Researcher: The target is the carboxylesterase BioH, from Gammaproteobacteria: MNNIWWQTKGQGNVHLVLLHGWGLNAEVWRCIDEELSSHFTLHLVDLPGFGRSRGFGALSLADMAEAVLQQAPDKAIWLGWSLGGLVASQIALTHPERVQALVTVASSPLF

The starting antibody Fv, numbered sequentially along each chain, is: VH: EVQLVESGGGLIQPGGSLRLSCAASGFKIKFVDTSWVRQAPGKGLEWVSVIYLSGDTDYADSVKGRFTISRDNSKNTLYLQMSSLRAEDTAVYYCARDQQNFLAYWGQGTMVTVSS VL: DIQMTQSPFTLSASVGDRVTITCRASQSIGNNLNWYQQKPGKAPKLLIYAASVRASGVPSRFSGSESGTDFTLTISSLQPEDFATYYCQQSYTASTTFGQGTKVEIK

Co-folded model of the target and the binder:
Amino acid sequence: MNNIWWQTKGQGNVHLVLLHGWGLNAEVWRCIDEELSSHFTLHLVDLPGFGRSRGFGALSLADMAEAVLQQAPDKAIWLGWSLGGLVASQIALTHPERVQALVTVASSPLF
Amino acid sequence: EVQLVESGGGLIQPGGSLRLSCAASGFKIKFVDTSWVRQAPGKGLEWVSVIYLSGDTDYADSVKGRFTISRDNSKNTLYLQMSSLRAEDTAVYYCARDQQNFLAYWGQGTMVTVSS
Amino acid sequence: DIQMTQSPFTLSASVGDRVTITCRASQSIGNNLNWYQQKPGKAPKLLIYAASVRASGVPSRFSGSESGTDFTLTISSLQPEDFATYYCQQSYTASTTFGQGTKVEIK
């Protein structure tokens, strides 16, 4: 499969995109995705080159951010853990009109 | 602003060849999947082909071996090379941007008529 | 290929009516079902993706739901601009397929 893997859940008016850290995939959010999808339209993604998003060579941070952004909802809250935080920050700097808010997390949501 | 503009449609005889173009603006085709979808006059929508952001391709069975999807990332342009055209290929051809497995943005289409 | 059986083929309705269009997949597709609106001479426009999520700018009178392999598009109060043809699309496989369409006509 050569596409970026996404899963969308929930029907909230506000969109929330979750970006995982290096070497991981969107499954890190499983413990909280049901609660979040009750309030938001939640978008889970495996970053290009990780998890189910296969068929990529090494991408720069900027290319990874552009690939994710161009497949994402028009406007969203972006939440990123570690590498995902860098991707979300890159998007916020280059395309601020697409970002309702930016949340960066240093710790894993799984404990 | 996202735009897709198809061109290259026209009248062609059966067995002929035609190349459609789709000029994209407001996004980079390098970073998305892009597709061709066609609609015969008075009929429903039929997927034709996709080129994935990785560069891999897929085709509907009805066009395999006759149609080739491609893109030029430096020109931000998607192509559909059609050959061995048949009357049943007569349709409006749309290009579309795939976003999370749905076709979020569509061009206005270009008409291809295959007739003797 | 996954067949998408859409019904009805044609529906006559008045402004203000509640309109329901159904689409059945020939196998399980999860929530990988999208709805499009098409007006004569125009390209299709995405309304609903992931079975129930409204695309940007789509009015709240449009909603989607699923039950097993049955999917429903509902227009809660039909407006003059909603007279159009509606298509469902499965996006579960690379060989994506559309329903035959439902034309919603003014009564």

Modeller: All structures and binding changes here are computed predictions, not experimental observations.

Researcher: What does heavy-chain Asp56→Tyr/Tyr105→Thr do? Asp56 hydrogen-bonds to the target's Asn2, and Tyr105 to its Asp74.

Modeller: Predicted affinity is lower, and the mutant has no reliable placement. Bulky tyrosine may fit poorly beside Asn2, or threonine may fall short of Asp74. The starting sequence remains the working design.

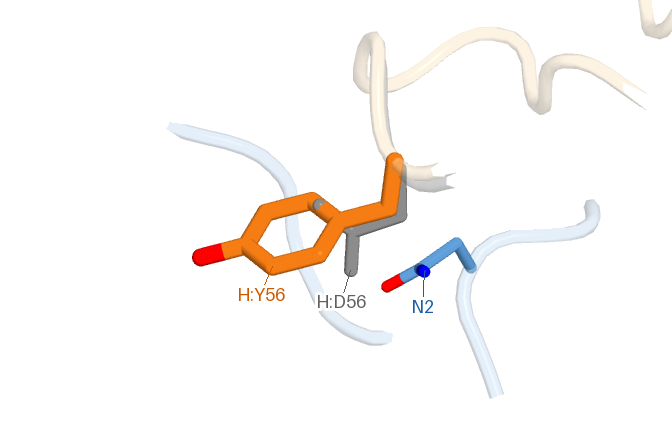
Heavy-chain Asp56→Tyr overlaid on the earlier pose near target Asn2, with the old side chain gray, the new one orange and the target blue. Here and below, any dashes link polar atoms that lie close in one sampled model; only those that persist from model to model count as bonds in the text.

Researcher: Take heavy-chain Phe27→Trp/Arg97→Lys with light-chain Tyr49→Glu. Phe27 grazes target Gln70, Arg97 hydrogen-bonds to that residue's backbone, and Tyr49 lies against target Thr8 and His43.

Modeller: It underperforms badly in silico, with no trustworthy pose. Lysine keeps the charge but lacks arginine's guanidinium group, and glutamate offers no ring for packing. Any of the three substitutions could be responsible.

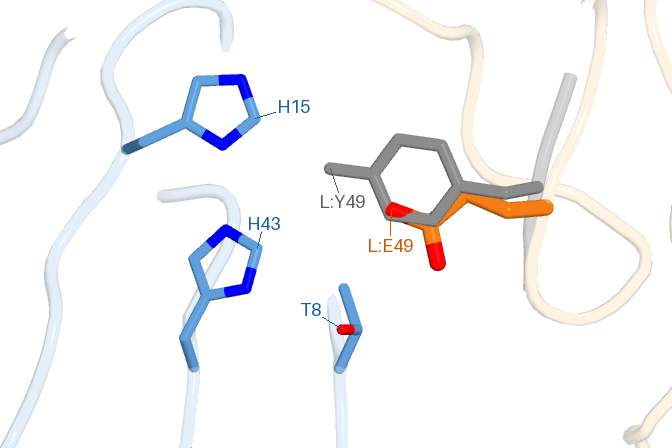
Light-chain Tyr49→Glu with target Thr8, His15 and His43.

Researcher: And heavy-chain Phe31→Val/Asp98→His with light-chain Val53→Ile? Phe31 covers the target's helical Asp63, Glu66, Ala67 and Gln70, Asp98 brushes its Gln71, and Val53 meets its Thr41.

Modeller: Predicted affinity is about level, so none is kept. Val31 loses Asp63 and His98 makes no lasting contact, while Ile53 also reaches Thr8. Heavy-chain Lys28 gains a salt bridge to target Glu66, so gains may offset losses.

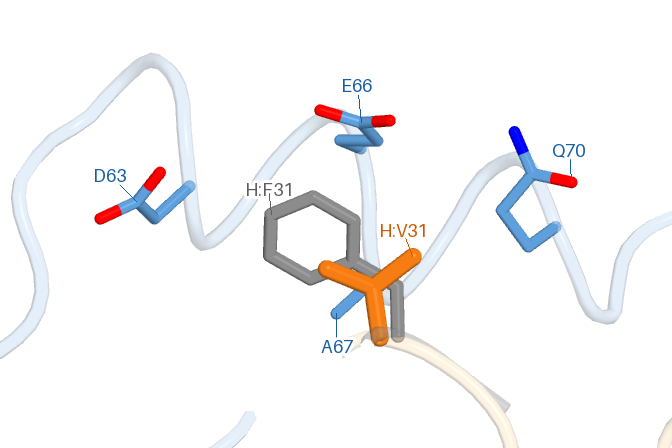
Heavy-chain Phe31→Val with target Asp63, Glu66, Ala67 and Gln70.

Researcher: What about heavy-chain Gln100→Asn alone? This CDR-H3 glutamine rests on target Trp6 and hydrogen-bonds to Thr8, His43 and the Gln71 backbone.

Modeller: Predicted affinity falls steeply, and the complex cannot be placed with confidence. Asparagine has the same amide on a side chain one methylene shorter, so reach is probably what lets glutamine join those partners.

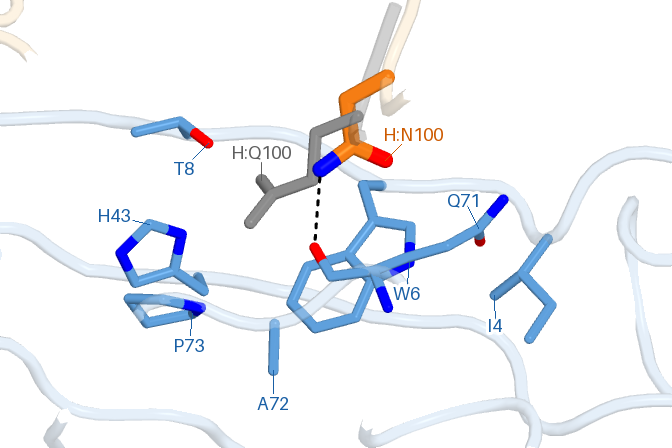
Heavy-chain Gln100→Asn among target Trp6, Thr8, His43 and Gln71.

Researcher: Next is heavy-chain Ser54→Asn/Asn101→Thr with light-chain Tyr49→Leu. Ser54 sits against target Asn2, Asn101 hydrogen-bonds to Asn3, and Tyr49 contacts Thr8 and His43.

Modeller: Predicted affinity is much lower, and the binding mode is uncertain. Asparagine could crowd Asn2, threonine could miss Asn3, and leucine lacks a flat face for His43. These possibilities cannot be separated.

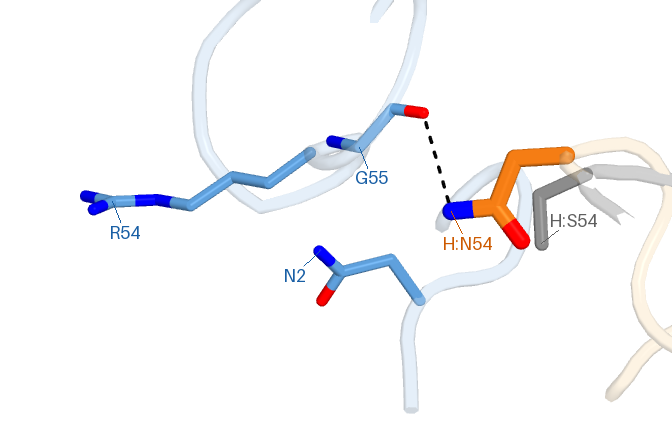
Heavy-chain Ser54→Asn near target Asn2, Arg54 and Gly55.

Researcher: How does heavy-chain Val32→Tyr fare with light-chain Ser52→Gln/Arg54→Gln? Val32 touches target Gln70, Ser52 hydrogen-bonds to Gln11, and Arg54 has no regular partner.

Modeller: The mutant underperforms by a wide margin in silico and lacks a dependable pose. Tyrosine may be too large for valine's place against the target helix, though the light-chain substitutions could contribute.

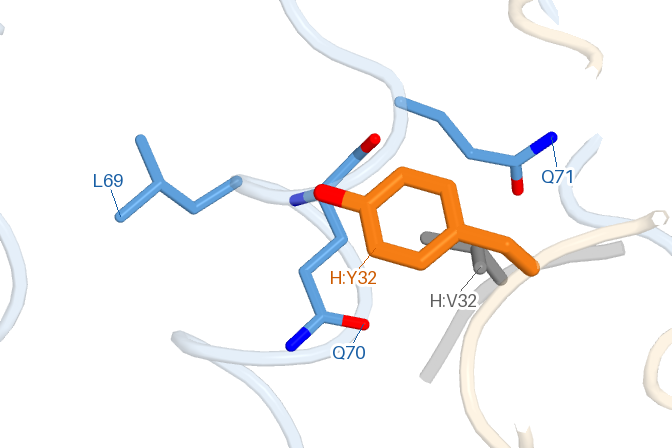
Heavy-chain Val32→Tyr beside target Leu69, Gln70 and Gln71.

Researcher: Consider heavy-chain Asp33→Asn, in CDR-H1. The aspartate hydrogen-bonds to target Asn3.

Modeller: Predicted affinity rises, and this becomes the working design. Asn33 keeps that bond, so the contacts alone don't explain the gain. A neutral amide can both donate and accept hydrogen bonds, and probably costs less to bury than a carboxylate.

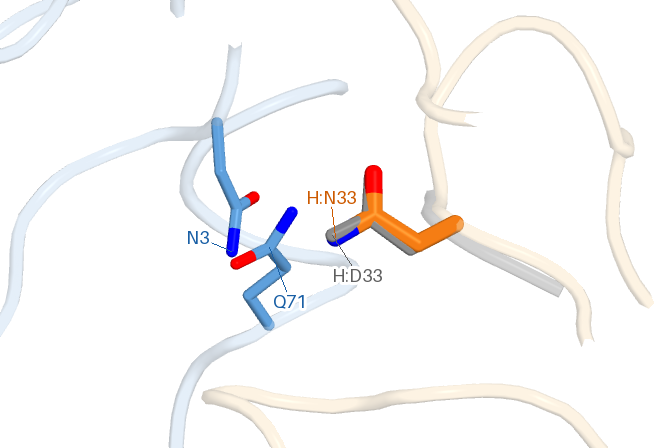
Heavy-chain Asp33→Asn with target Asn3 and Gln71.

Researcher: Then heavy-chain Ser54→Tyr/Arg97→Gly with light-chain Ser56→Leu? Here these residues hydrogen-bond to the target's Asn2 backbone, Gln70 backbone and Asp74, respectively.

Modeller: Against the working design, predicted affinity falls sharply, with no credible pose. Glycine and leucine have no side-chain donors, and tyrosine holds its hydroxyl much farther out than serine, so three polar links are plausibly disturbed together.

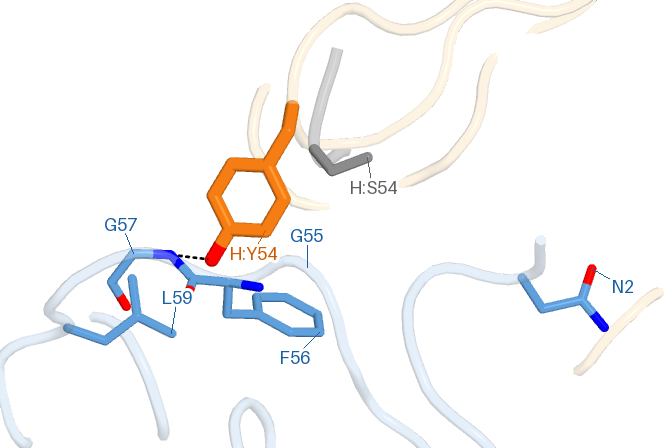
Heavy-chain Ser54→Tyr near target Asn2, Gly55 and Phe56.

Researcher: What of heavy-chain Phe31→Trp with light-chain Tyr49→Leu? Phe31 still spans the target helix from Asp63 to Gln70, and Tyr49 leans on target His43.

Modeller: Predicted affinity is far lower, and the placement is unreliable. The larger indole might not fit against the helix, but Leu49 also appears in an earlier mutant with a large loss, so tryptophan cannot be singled out.

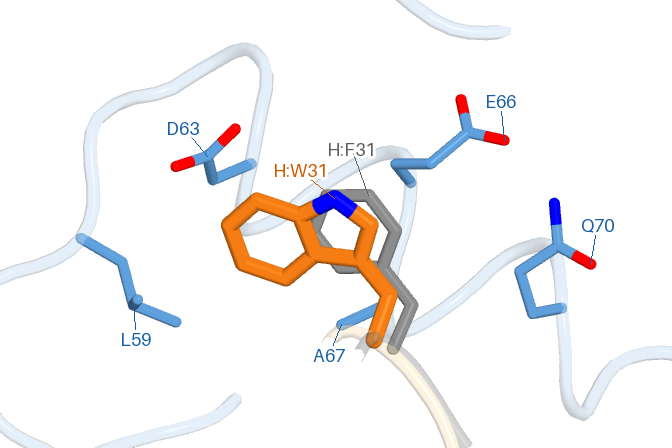
Heavy-chain Phe31→Trp overlaid on the earlier pose near target Asp63, Glu66, Ala67 and Gln70.

Researcher: Suppose we have heavy-chain Leu53→Gly/Ser54→Ala with light-chain Val53→Pro. Leu53 nestles against target Asn3, Ile4 and Phe56, Ser54 bonds to the Asn2 backbone, and Val53 touches Thr41.

Modeller: In silico it underperforms heavily, without settling into a convincing pose. Glycine removes the side chain covering a hydrophobic patch, alanine removes a hydroxyl, and proline may distort CDR-L2.

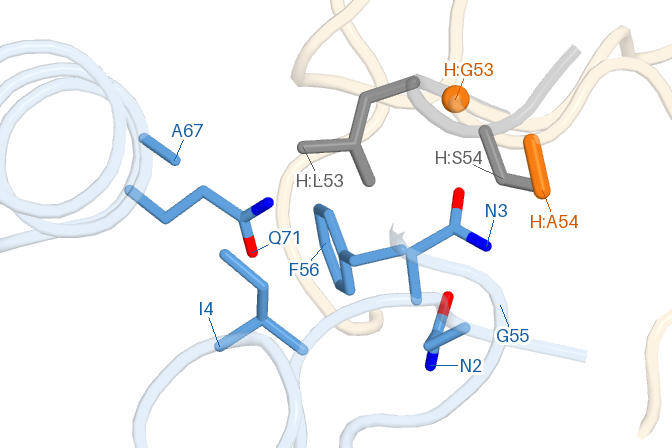
Heavy-chain Leu53→Gly/Ser54→Ala with target Asn2, Asn3, Ile4 and Phe56.

Researcher: And heavy-chain Tyr52→Trp/Gln99→Lys? Tyr52 lies over target Met1, Asn2 and Asn3, while Gln99 contacts Gln71 and hydrogen-bonds to the Ala72 backbone.

Modeller: Predicted affinity is higher, and both join the working design. Trp52 rests on Met1 and Asn3. Lys99 keeps glutamine's contacts and adds a salt bridge to target Asp74, although it also nears the target's positive Arg98. Heavy-chain Arg97 gains a bond to the Gln70 side chain. The salt bridge is a plausible cause, but tryptophan may share the credit.

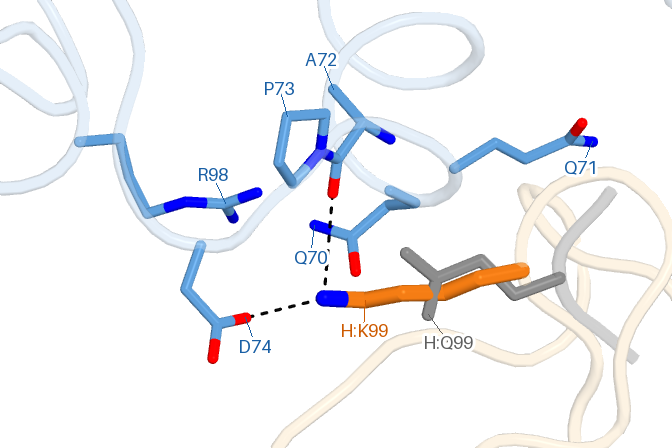
Heavy-chain Gln99→Lys with target Gln71, Ala72, Asp74 and Arg98.

Researcher: What happens with light-chain Ala94→Thr? This CDR-L3 alanine touches target Met1.

Modeller: Predicted affinity is essentially unchanged, so alanine stays. Thr94 has no persistent contact, which suggests that touching the target's probably mobile first residue is worth little.

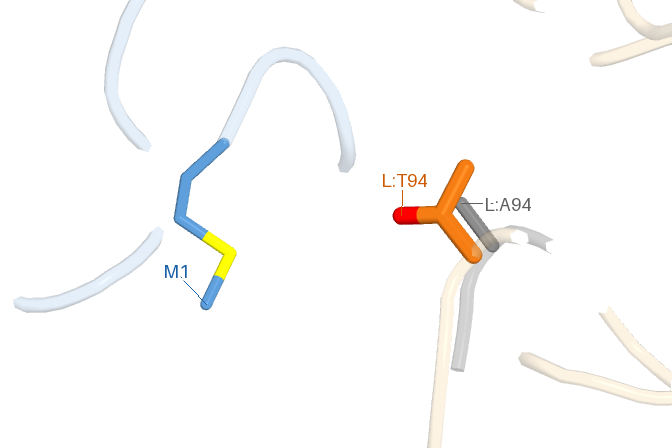
Light-chain Ala94→Thr near target Met1.

Researcher: Now heavy-chain Asp98→Gln/Asn101→Tyr/Leu103→Phe, all in CDR-H3. Asp98 skims target Gln70, Asn101 skims Trp6, and Leu103 has no stable target contact.

Modeller: This mutant outperforms the working design in silico and replaces it. Tyr101 packs against Trp6 and hydrogen-bonds to its backbone, a natural role for a ring bearing a hydroxyl. Gln98 and Phe103 have no lasting target contacts but could help shape the loop, so tyrosine's part is an inference.

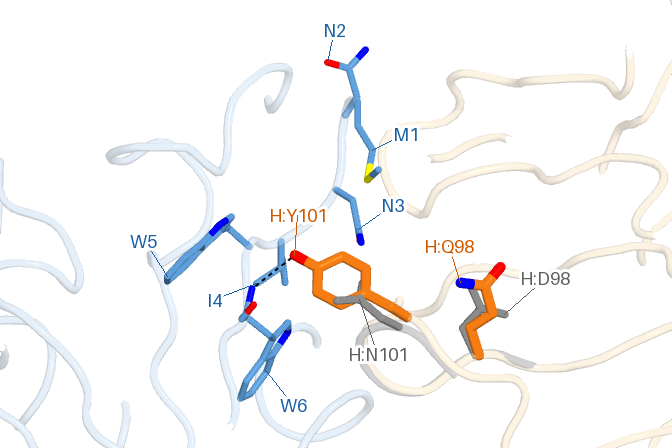
Heavy-chain Asn101→Tyr/Asp98→Gln near target Asn3, Ile4, Trp5 and Trp6.

Researcher: How about light-chain Gly30→Asp/Ala55→Gly/Ser91→Gly? None of these residues consistently touches the target.

Modeller: Predicted affinity rises, and all three are carried forward. The new residues make no steady contact either, so the interface offers no explanation. An effect on loop shape is possible.

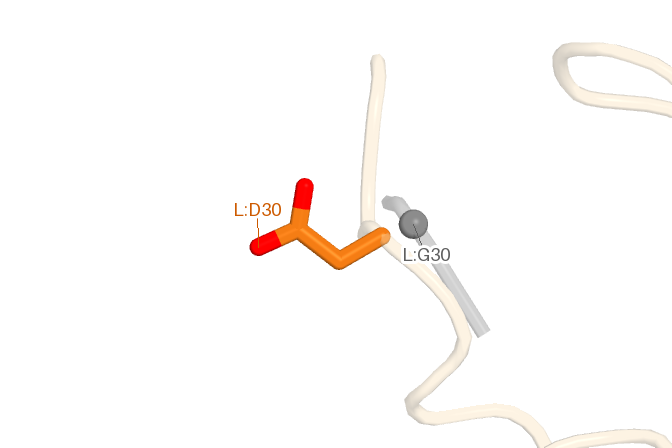
Light-chain Gly30→Asp, with no target residue close enough to draw.

Researcher: Take heavy-chain Phe27→Tyr/Leu53→Thr with light-chain Tyr49→Arg. Phe27 grazes target Gln70, Leu53 covers Ile4 and Phe56, and Tyr49 meets His43.

Modeller: A large fall in predicted affinity follows. Tyr27 still grazes Gln70, but Thr53 loses Ile4 and only brushes Asn3, Phe56 and Gln71. Arg49 trades His43 packing for a hydrogen bond to Thr8, and light-chain Ser56 loses target Asp74. Even a new salt bridge from heavy-chain Lys30 to target Asp63 seems unable to repay the lost packing.

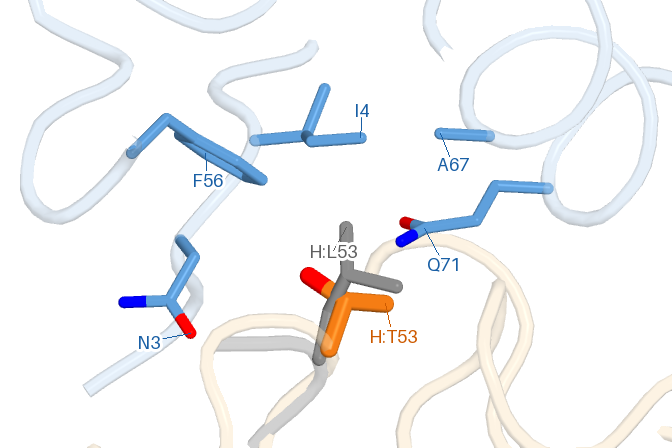
Heavy-chain Leu53→Thr with target Asn3, Ile4, Phe56 and Gln71.

Researcher: And heavy-chain Phe31→Asn/Tyr101→Met with light-chain Tyr49→Ser? These rings lie on the target's Asp63-to-Gln70 helix, Trp6 and His43, respectively.

Modeller: Predicted affinity is far lower. Asn31 retains only Glu66, Met101 merely brushes Met1 and Asn3, and Ser49 loses contact. Heavy-chain Gln100 also loses its bonds to target Thr8 and His43, suggesting that the rings help hold it in position.

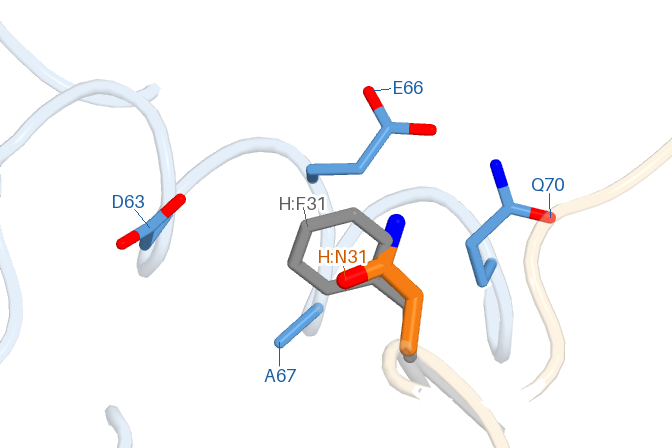
Heavy-chain Phe31→Asn with target Asp63, Glu66, Ala67 and Gln70.

Researcher: What does light-chain Asn32→Leu/Ala94→Val do? Asn32 has no regular target partner, and Ala94 only grazes target Met1.

Modeller: The mutant performs about equally in silico and is not adopted. Neither new side chain holds a contact, so the added hydrophobic surface apparently finds nothing to cover.

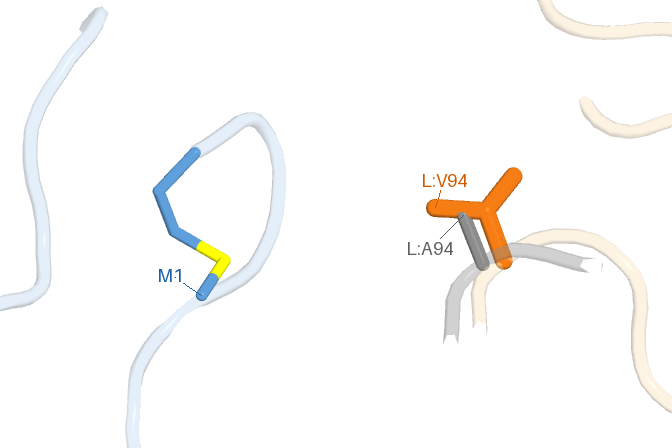
Light-chain Ala94→Val near target Met1.

Researcher: And heavy-chain Asp58→Tyr with light-chain Ser52→Arg? Asp58 makes no sustained target contact, and Ser52 lightly touches target Gly10 and Gln11.

Modeller: Predicted affinity stays about the same, so neither is retained. Tyr58 finds no partner, while Arg52 lies against Gln11. Heavy-chain Asn33 switches from target Asn3 to Asn2, which also gains heavy-chain Gln100 and Tyr101 as partners but loses Ser54 packing and the Asp56 bond. These exchanges may cancel out.

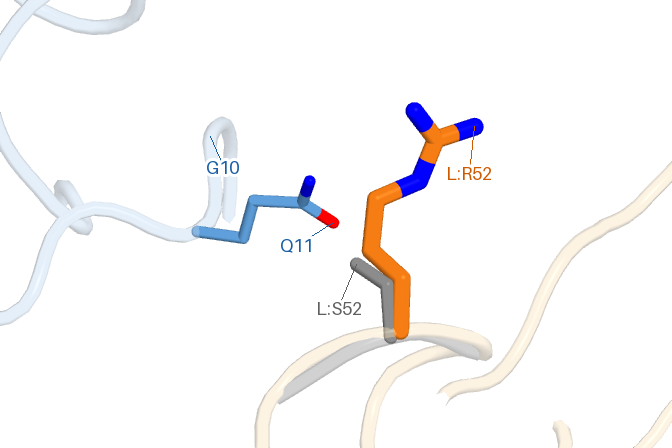
Light-chain Ser52→Arg beside target Gly10 and Gln11.

Researcher: Which design is best overall?

Modeller: The one combining heavy-chain Asp33→Asn/Tyr52→Trp/Asp98→Gln/Gln99→Lys/Asn101→Tyr/Leu103→Phe with light-chain Gly30→Asp/Ala55→Gly/Ser91→Gly. Its predicted affinity is far higher than the start's, and its interface is modelled with confidence.

Its sequence is: VH: EVQLVESGGGLIQPGGSLRLSCAASGFKIKFVNTSWVRQAPGKGLEWVSVIWLSGDTDYADSVKGRFTISRDNSKNTLYLQMSSLRAEDTAVYYCARQKQYFFAYWGQGTMVTVSS VL: DIQMTQSPFTLSASVGDRVTITCRASQSIDNNLNWYQQKPGKAPKLLIYAASVRGSGVPSRFSGSESGTDFTLTISSLQPEDFATYYCQQGYTASTTFGQGTKVEIK

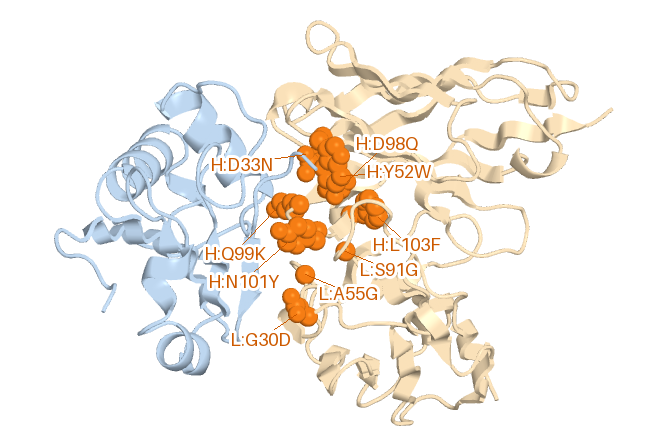
The final complex, with the target pale blue, the binder pale orange and side chains that differ from the start as orange spheres.

Researcher: So what does this target want from a binder?

Modeller: The predictions favor precisely placed polar groups surrounded by close packing. The clearest single-substitution evidence is on the heavy chain: glutamine at 100, long enough to link target Thr8, His43 and Gln71, and neutral asparagine at 33, facing target Asn3.

With less certainty, because substitutions come in groups, they favor heavy-chain Lys99 beside target Asp74, Arg97 bonding to Gln70, Tyr101 on Trp6, and Trp52 and a small Ser54 by the target's N-terminus. Hydrophobic cover appears to matter too: heavy-chain Leu53 on target Ile4 and Phe56, heavy-chain Phe31 or perhaps valine on the helix, and light-chain Tyr49 on target His43.

They argue against shortening heavy-chain Gln100 and, more tentatively, against shrinking heavy-chain Leu53 or replacing heavy-chain Arg97, heavy-chain Ser54 or light-chain Tyr49. Extra bulk at peripheral sites such as light-chain 94 brings no predicted gain.